User: The target is a bacterial acetyltransferase, a ribosomal protein N-acetylase: MVILRTPRLYIRKIQTDDYSSVCSILQDIDVMYAWEHAFSDEEVVQWIDENIMRYNRDGYSYWAIIEKASDKLIGVTGLISERADNENYVGVGYIYQKSYWGNGYAFEAASACVDYAFHILHQNEITAQIRPENTASRKVAERLGMSLKKQFIRHYKNKDIPHLLYSRTI

The starting design is an 86-residue minibinder: PYERLLRKAEEIERSGDLTPQEREFARQARELLQEVYAKFQRGEPIDLDRIYAFIMRVIDASDSRLMDALQDVLWNFVWNLKYPND

Structure prediction before any mutation:
């Protein structure tokens, strides 16, 4: 079932048979630089299963982004329940195959998802959590009309990683 | 672009292959888009929530080829309202 449409894109739930296409995105180290880790085969399976669980729990998560002209899954973009600095947010995330970068697809899909959040889910605020050096993701957030709300540190046992919290309110 | 989308909505409404329920959705879509376009031409505020709510009802009600085409018309109309010619 198609959830959203844009001029060039369909947006639908991720399915288990999207595995190959999702691998081409999440197993590419150039794409996954912000995670410092390209996914293993097992991690892709787990990531798909997590998104499917979140659809049942939250009514949203990452969605499959299909290019209308080719019917290919080119990226994933969606709304994600997440935490930052001990506060809960609904964020927007966007991850695309490298060959599709620079075509405005992330903005096109993300703007549709943000509109869905405001107008259908009745959210009052949407955020994006972005590493400072990820200038491409920051440009998408700015184009979505987001402003820098705060800086914060994501703590993991061996690393403190700075992040930016971008935000847009309705 | 808006006039082309309105003509597409009218063409769908006139199709001989619609069920009575589908024809009612196509009629409501045409009327909604006409009203919204008139407000847009006058520079009046557009109630996007109303359009989104209607699209969700169309999605929930039918999974036919003609209703997929109607959904595409509605989504593209919304897109043009939010991102005019840029």
């Amino acid at each position: 079932m198609v959830i959203l449409r844009t001029p060039r894109l369909y947006i639908r739930k991720i399915q288990t048979d999207d595995y190959s296409s999702v691998c081409s995105i999440l197993q590419d180290i150039d794409v996954m630089y912000a995670w410092e880790h390209a996914f293993s085969d097992e991690e892709v399976v787990q990531w798909i299963d997590e998104n499917i669980m979140r659809y049942n729990r939250d009514g949203y998560s990452y969605w499959a982004i299909i290019e209308k002209a080719s019917d290919k899954l080119i990226g994933v973009t969606g709304l994600i329940s997440e935490r930052a600095d001990n506060e809960n947010y609904v964020g927007v995330g966007y991850i695309y195959q490298k060959s599709y970068w620079g075509n405005g697809y992330a903005f096109e899909a993300a703007s549709a998802c943000v509109d869905y959040a405001f107008h259908i889910l009745h959210q009052n605020e949407i955020t994006a959590q972005i590493r400072p050096e990820n200038t491409a993701s920051r440009k998408v957030a700015e184009r979505l009309g987001m402003s820098l709300k705060k800086q914060f540190i994501r703590h993991y046992k061996n690393k403190d990683i700075p992040h930016l919290l971008y935000s847009r309110t309705i | 672009p808006y006039e082309r989308l309105l003509r597409k909505a009218e063409e769908i409404e006139r199709s001989g292959d619609l069920t009575p329920q589908e024809r009612e959705f196509a009629r409501q879509a045409r009327e909604l888009l006409q009203e919204v376009y008139a407000k847009f031409q006058r520079g009046e505020p557009i109630d996007l929530d109303r359009i989104y709510a209607f699209i969700m009802r169309v999605i929930d009600a039918s999974d036919s080829r003609l209703m997929d085409a109607l959904q595409d018309v509605l989504w593209n109309f919304v897109w043009n309202l939010k991102y005019p010619n840029d």

How does it sit on the target?

Advisor: Mainly through its third and fourth helices. Helix 3 lies against target Tyr116, His119 and Ile120. Helix 4 runs along target Leu4 to Pro7 and forms salt bridges with target Arg5, Lys68 and Asp115, while the loop after it reaches target Phe107 and Ser111. Nothing here is measured in a lab: the structures are computed, and each effect is judged from the predicted interface.

User: With the start as the running best, what does p.Met56Ser do?

Advisor: Binder Met56, in helix 3, rests against target Tyr116 and Ile120. The mutation is predicted to be harmful. The binder can no longer be placed reliably, perhaps because serine is too short and polar to cover this hydrophobic patch.

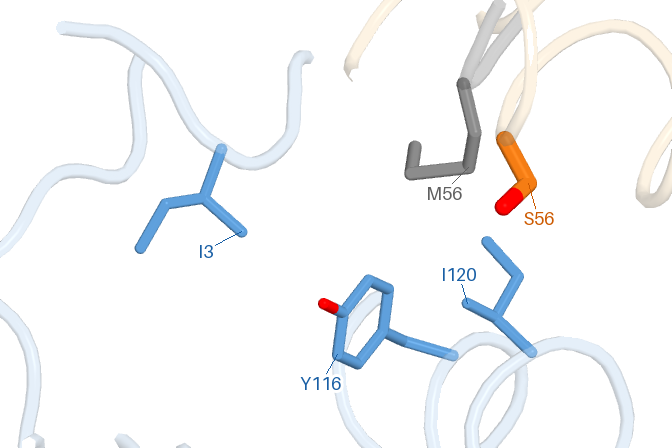
Close-up of p.Met56Ser, with the old side chain gray, the new one orange, and target Ile3, Tyr116 and Ile120 blue. Dashes in these pictures mark polar contacts in a single prediction; only those that persist from model to model count as bonds in the text.

User: And p.Met56Lys?

Advisor: Replacing the same methionine with lysine is predicted to be harmless, and the start remains the running best. Lys56 keeps target Ile120 but loses Tyr116, while other contacts come and go. Its long carbon chain probably supplies packing that serine cannot.

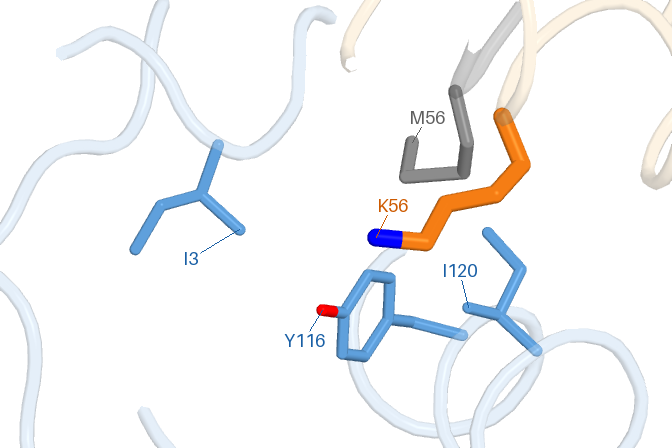
Mutation p.Met56Lys beside target Ile3, Tyr116 and Ile120.

User: What about p.Asp49Val?

Advisor: Binder Asp49, in helix 3, touches target His119 and hydrogen-bonds to it. Valine here is predicted to be harmful. No dependable binding arrangement emerges, plausibly because its side chain cannot make that hydrogen bond.

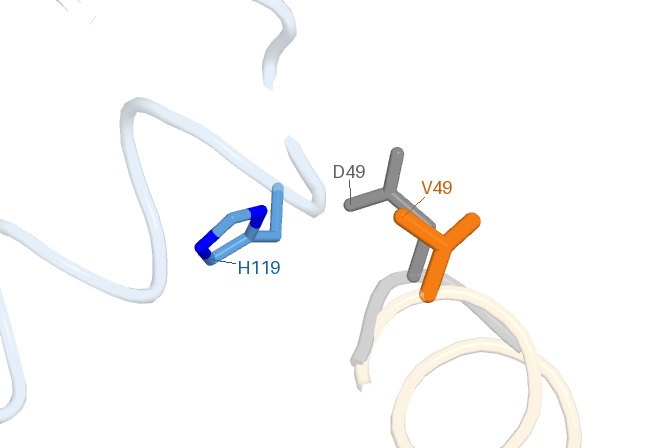
Mutation p.Asp49Val beside target His119.

User: How does p.Ala69Lys fare?

Advisor: Binder Ala69, in helix 4, has no consistent contact with the target. The change is predicted to be harmless, but it is not carried forward. Lysine finds no steady partner either, which may explain the tolerance, although binder Met56 loses touch with target Tyr116.

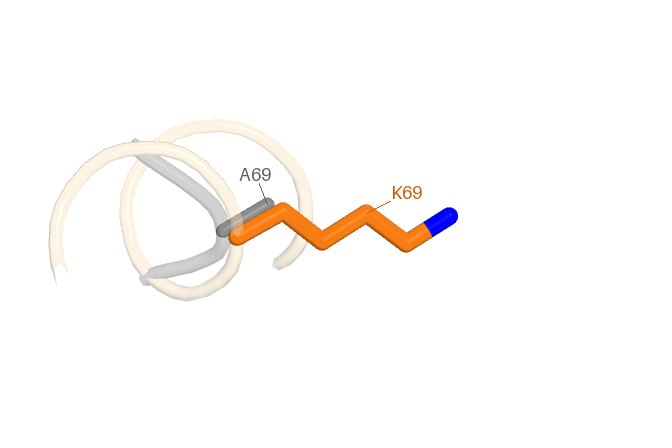
Mutation p.Ala69Lys, with no target residue near enough to draw.

User: What happens with p.Asp72Leu?

Advisor: Binder Asp72, in helix 4, forms a salt bridge with target Lys68. Leucine is predicted to be very harmful. The candidate has no reliable placement, probably because a nonpolar side chain leaves that positive charge without its partner.

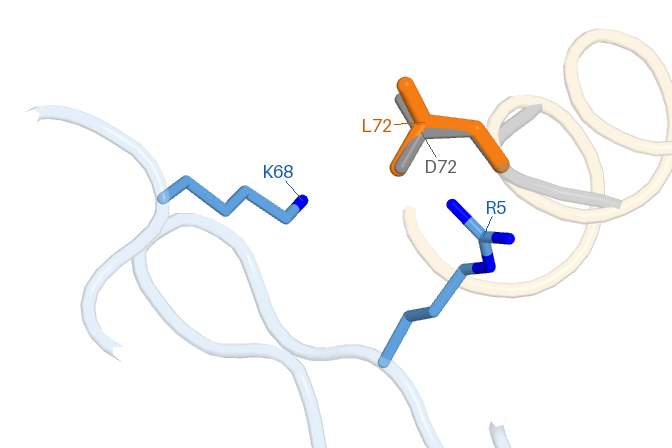
Mutation p.Asp72Leu laid onto the earlier design's pose, with target Arg5 and Lys68.

User: And p.Asp72Tyr?

Advisor: This replaces the same partner of target Lys68, and it too is predicted to be very harmful. How the candidate would dock is again uncertain. Tyrosine offers a hydroxyl but is bulky and uncharged, suggesting that the site prefers a compact acid.

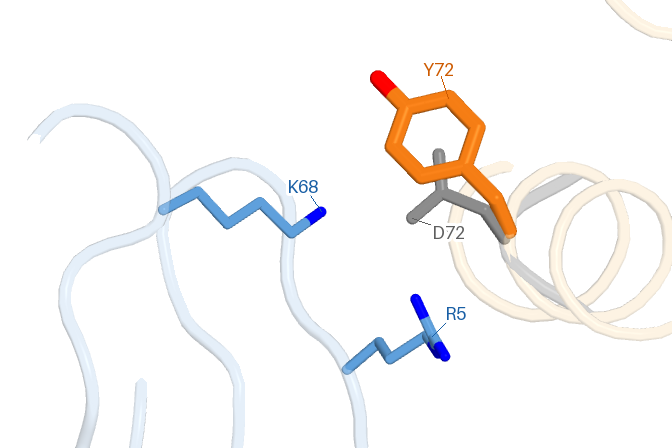
Mutation p.Asp72Tyr overlaid on the earlier design's pose, with target Arg5 and Lys68.

User: What does p.Leu48Tyr do?

Advisor: Binder Leu48, in helix 3, leans on target His119. The mutation is predicted to be very helpful, and this candidate becomes the running best. Tyr48 meets the same histidine, and new polar links appear elsewhere: binder Lys82 hydrogen-bonds to target His119, binder Tyr83 does so to target Asp115, and binder Asp86 forms a salt bridge with target Arg143. An aromatic ring may fit the histidine better and help seat the binder's C-terminal end.

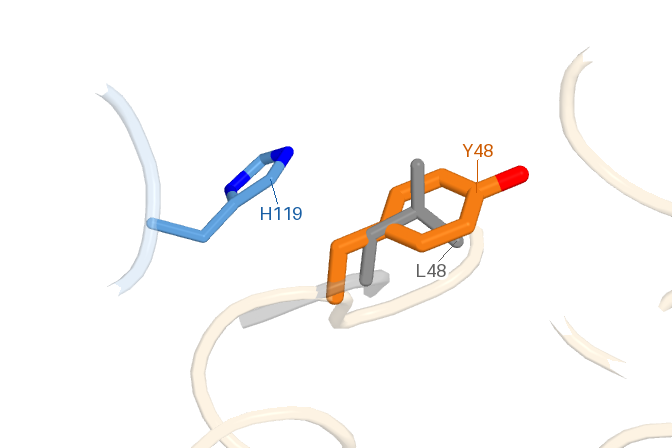
Mutation p.Leu48Tyr next to target His119.

User: What about p.Met56Ile together with p.Asp86Leu?

Advisor: Binder Met56 touches target Tyr116 and Ile120, and Asp86, at the binder's tail, pairs with target Arg143. Together the mutations are predicted to be harmless, leaving the running best unchanged. Ile56 keeps only target Ile120, while Leu86 trades the salt bridge for contact with target Phe107. New packing may offset the losses, but the two effects cannot be separated.

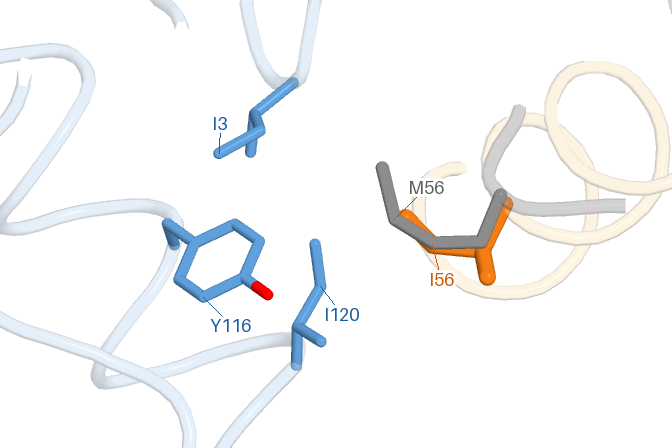
Mutation p.Met56Ile with target Ile3, Tyr116 and Ile120.

User: How about p.Tyr83Phe?

Advisor: Binder Tyr83, in the loop after helix 4, lies against target Phe107 and Ser111 and hydrogen-bonds to Asp115. Removing its hydroxyl is predicted to be harmful. The ring keeps its packing, but the hydrogen bond disappears, as does the bridge from binder Asp86 to target Arg143. The hydroxyl likely helps hold the loop in position.

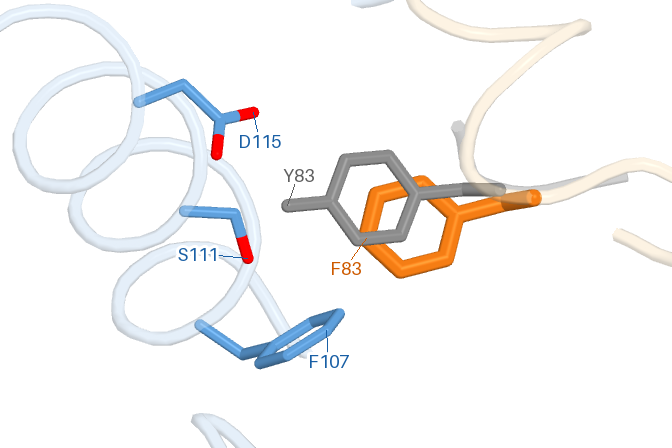
Mutation p.Tyr83Phe among target Phe107, Ser111 and Asp115.

User: And p.Trp75Phe?

Advisor: Binder Trp75, in helix 4, covers Leu4 and Arg5 on a target strand. Phenylalanine is predicted to be helpful, so it joins Tyr48 in the running best. It keeps both contacts, and binder Gln71 gains a hydrogen bond to target Arg5. The smaller ring may let the helix settle more snugly against the strand.

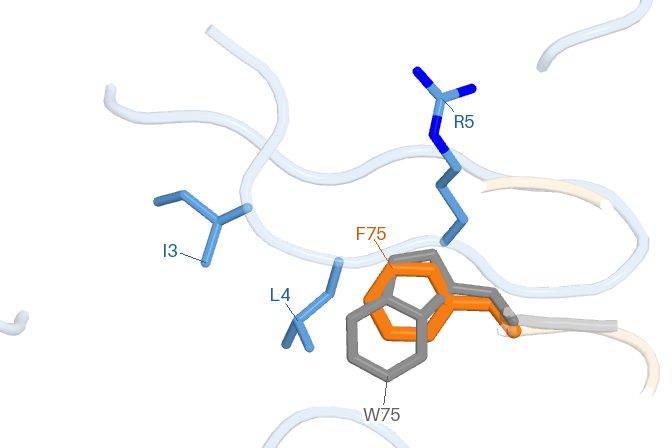
Mutation p.Trp75Phe beside target Ile3, Leu4 and Arg5.

User: What does p.Asp72Tyr do in this background?

Advisor: Binder Asp72 now lies against target Arg5 and forms salt bridges with both Arg5 and Lys68. Once more, tyrosine is predicted to be very harmful. No trustworthy placement results, consistent with these basic residues needing an acidic partner.

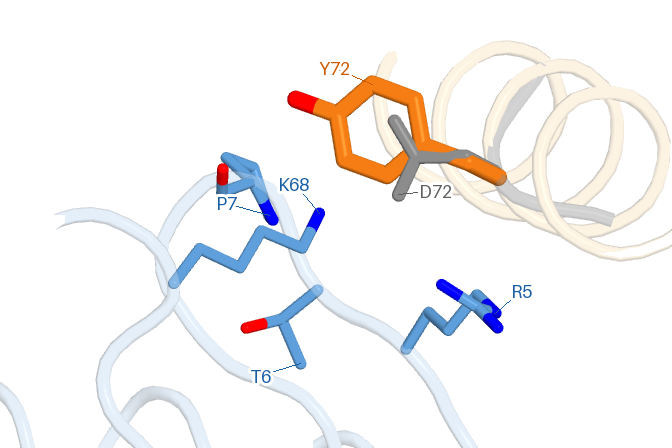
Mutation p.Asp72Tyr laid onto the earlier design's pose, with target Arg5, Thr6, Pro7 and Lys68.

User: What about p.Asp49Ser?

Advisor: Binder Asp49 hydrogen-bonds to target His119. The swap is predicted to be harmless, and the running best keeps aspartate. Serine preserves the bond, so hydrogen bonding seems to matter more here than charge, which also fits the valine result. Among other shifts, binder Lys82 loses its bond to target His119, and binder Tyr83 switches its bond from target Asp115 to Ser111.

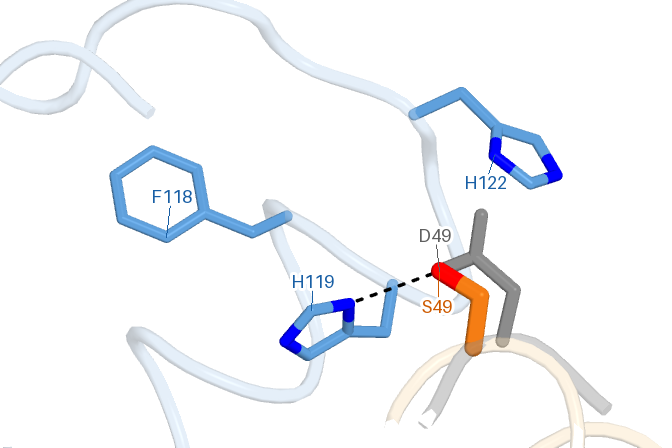
Mutation p.Asp49Ser near target Phe118, His119 and His122.

User: How does p.Phe75Met fare?

Advisor: Binder Phe75 sits on target Leu4 and Arg5. Methionine is predicted to be harmful. It reaches both residues, but binder Ile59 loses contact with target Met1, and binder Gln71 loses its bond to target Arg5. A flexible chain may brace this region less well than a compact, rigid ring.

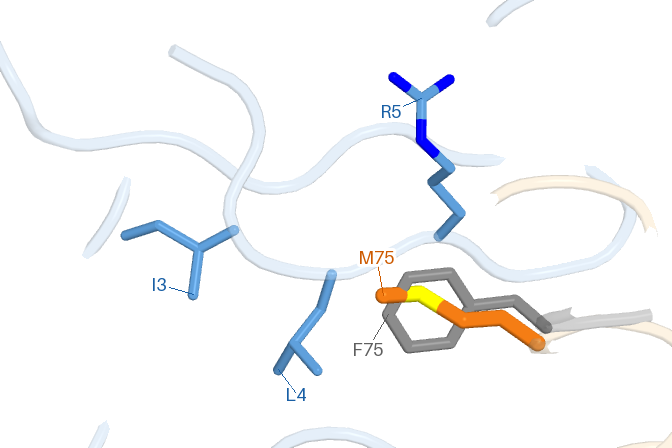
Mutation p.Phe75Met with target Ile3, Leu4 and Arg5.

User: And p.Tyr48Gln with p.Tyr52Arg?

Advisor: Both binder tyrosines, in helix 3, touch target His119, and Tyr52 also meets target Ile120. This pair is predicted to be very harmful. Gln48 makes no lasting contact, whereas Arg52 keeps both neighbors and adds a salt bridge to target Asp115. Binder Lys82 and Tyr83 lose their hydrogen bonds to the target. Lost aromatic packing could be responsible, or arginine competing for target Asp115, but neither mutation is isolated.

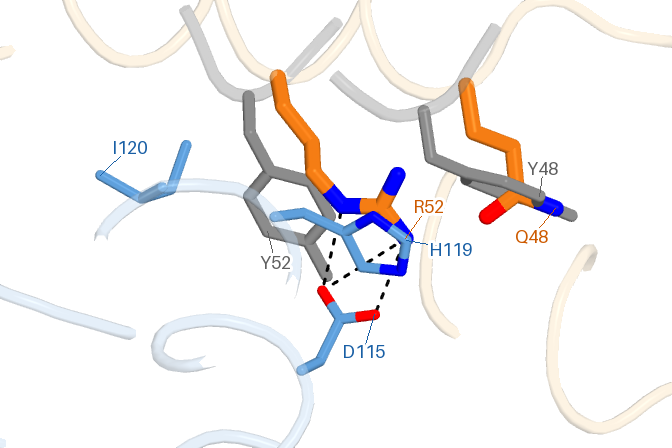
Mutations p.Tyr52Arg and p.Tyr48Gln with target Asp115, His119 and Ile120.

User: What about p.Asp49Tyr with p.Asp68Trp?

Advisor: Binder Asp49 hydrogen-bonds to target His119, and binder Asp68, in helix 4, forms a salt bridge with target Arg5. The combination is predicted to be very harmful. Tyr49 now presses against target His119 and His122, and Trp68 against target Arg5, with neither polar link retained. Binder Trp79 also loses target Thr6, and hydrogen bonds near the tail shift. Bulky rings may be poor substitutes at these polar sites, though either mutation could account for the drop.

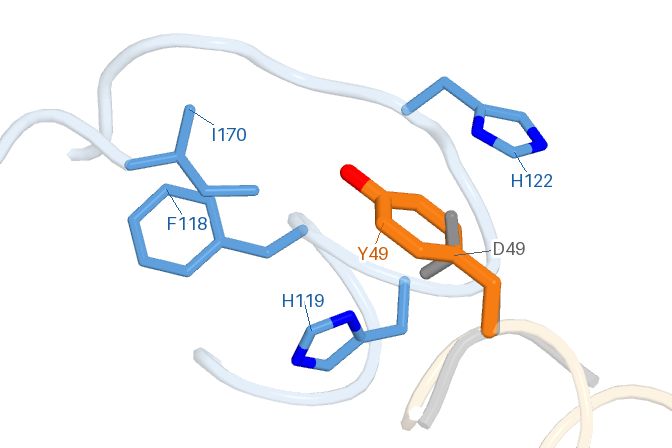
Mutation p.Asp49Tyr near target Phe118, His119, His122 and Ile170.

User: And p.Ile51Phe with p.Asp68Asn?

Advisor: Binder Ile51, in helix 3, has no regular target contact, while binder Asp68 pairs with target Arg5. These mutations are predicted to be helpful together, and both enter the running best. Phe51 likewise has no steady target partner, and Asn68 replaces the salt bridge with a hydrogen bond to target Arg5. The contacts do not explain the gain, and neither mutation can be credited alone.

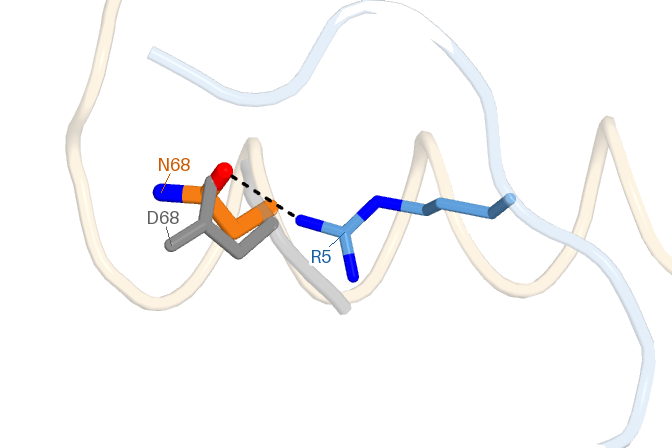
Mutation p.Asp68Asn beside target Arg5.

User: Which candidate ranks highest overall?

Advisor: The one carrying p.Leu48Tyr, p.Ile51Phe, p.Asp68Asn and p.Trp75Phe. Its interface is confidently predicted and ranks far above that of the start.

Its sequence is: PYERLLRKAEEIERSGDLTPQEREFARQARELLQEVYAKFQRGEPIDYDRFYAFIMRVIDASDSRLMNALQDVLFNFVWNLKYPND

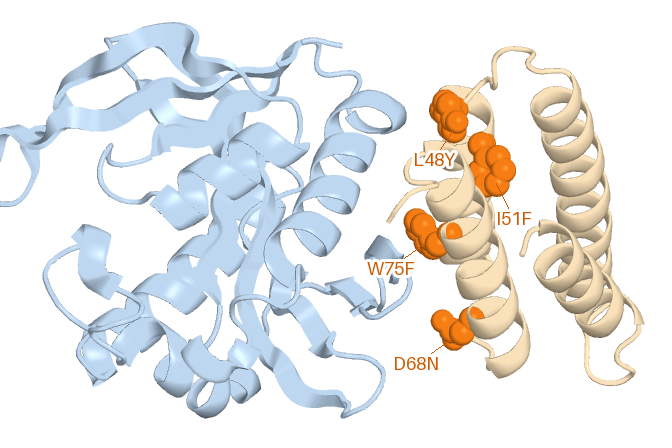
The whole final complex, with the target pale blue, the binder pale orange, and side chains that differ from the start as orange spheres.

User: What does this target want from a binder?

Advisor: Along binder helix 3, which faces target His119 and Ile120, the predictions favor tyrosine at 48, a small hydrogen-bonding residue at 49, and enough carbon chain at 56 to reach Ile120. Binder Tyr52 adds packing, though its own contribution is not isolated.

Along helix 4, they favor aspartate at 72 to pair with target Arg5 and Lys68, and phenylalanine at 75, ahead of tryptophan or methionine, against target Leu4 and Arg5. Binder position 68 accepts a neutral hydrogen-bonding residue, at least alongside Phe51. Binder Trp79 covers target Thr6 and Pro7, and binder Lys82 pairs with target Asp115, but neither is varied. In the binder's tail, tyrosine at 83 supplies both a ring and a hydroxyl.

The predictions argue most clearly against replacing the acid at binder position 72. They also disfavor serine at 56, valine at 49, phenylalanine at 83, glutamine at 48 combined with arginine at 52, and large aromatics at 49 and 68 together.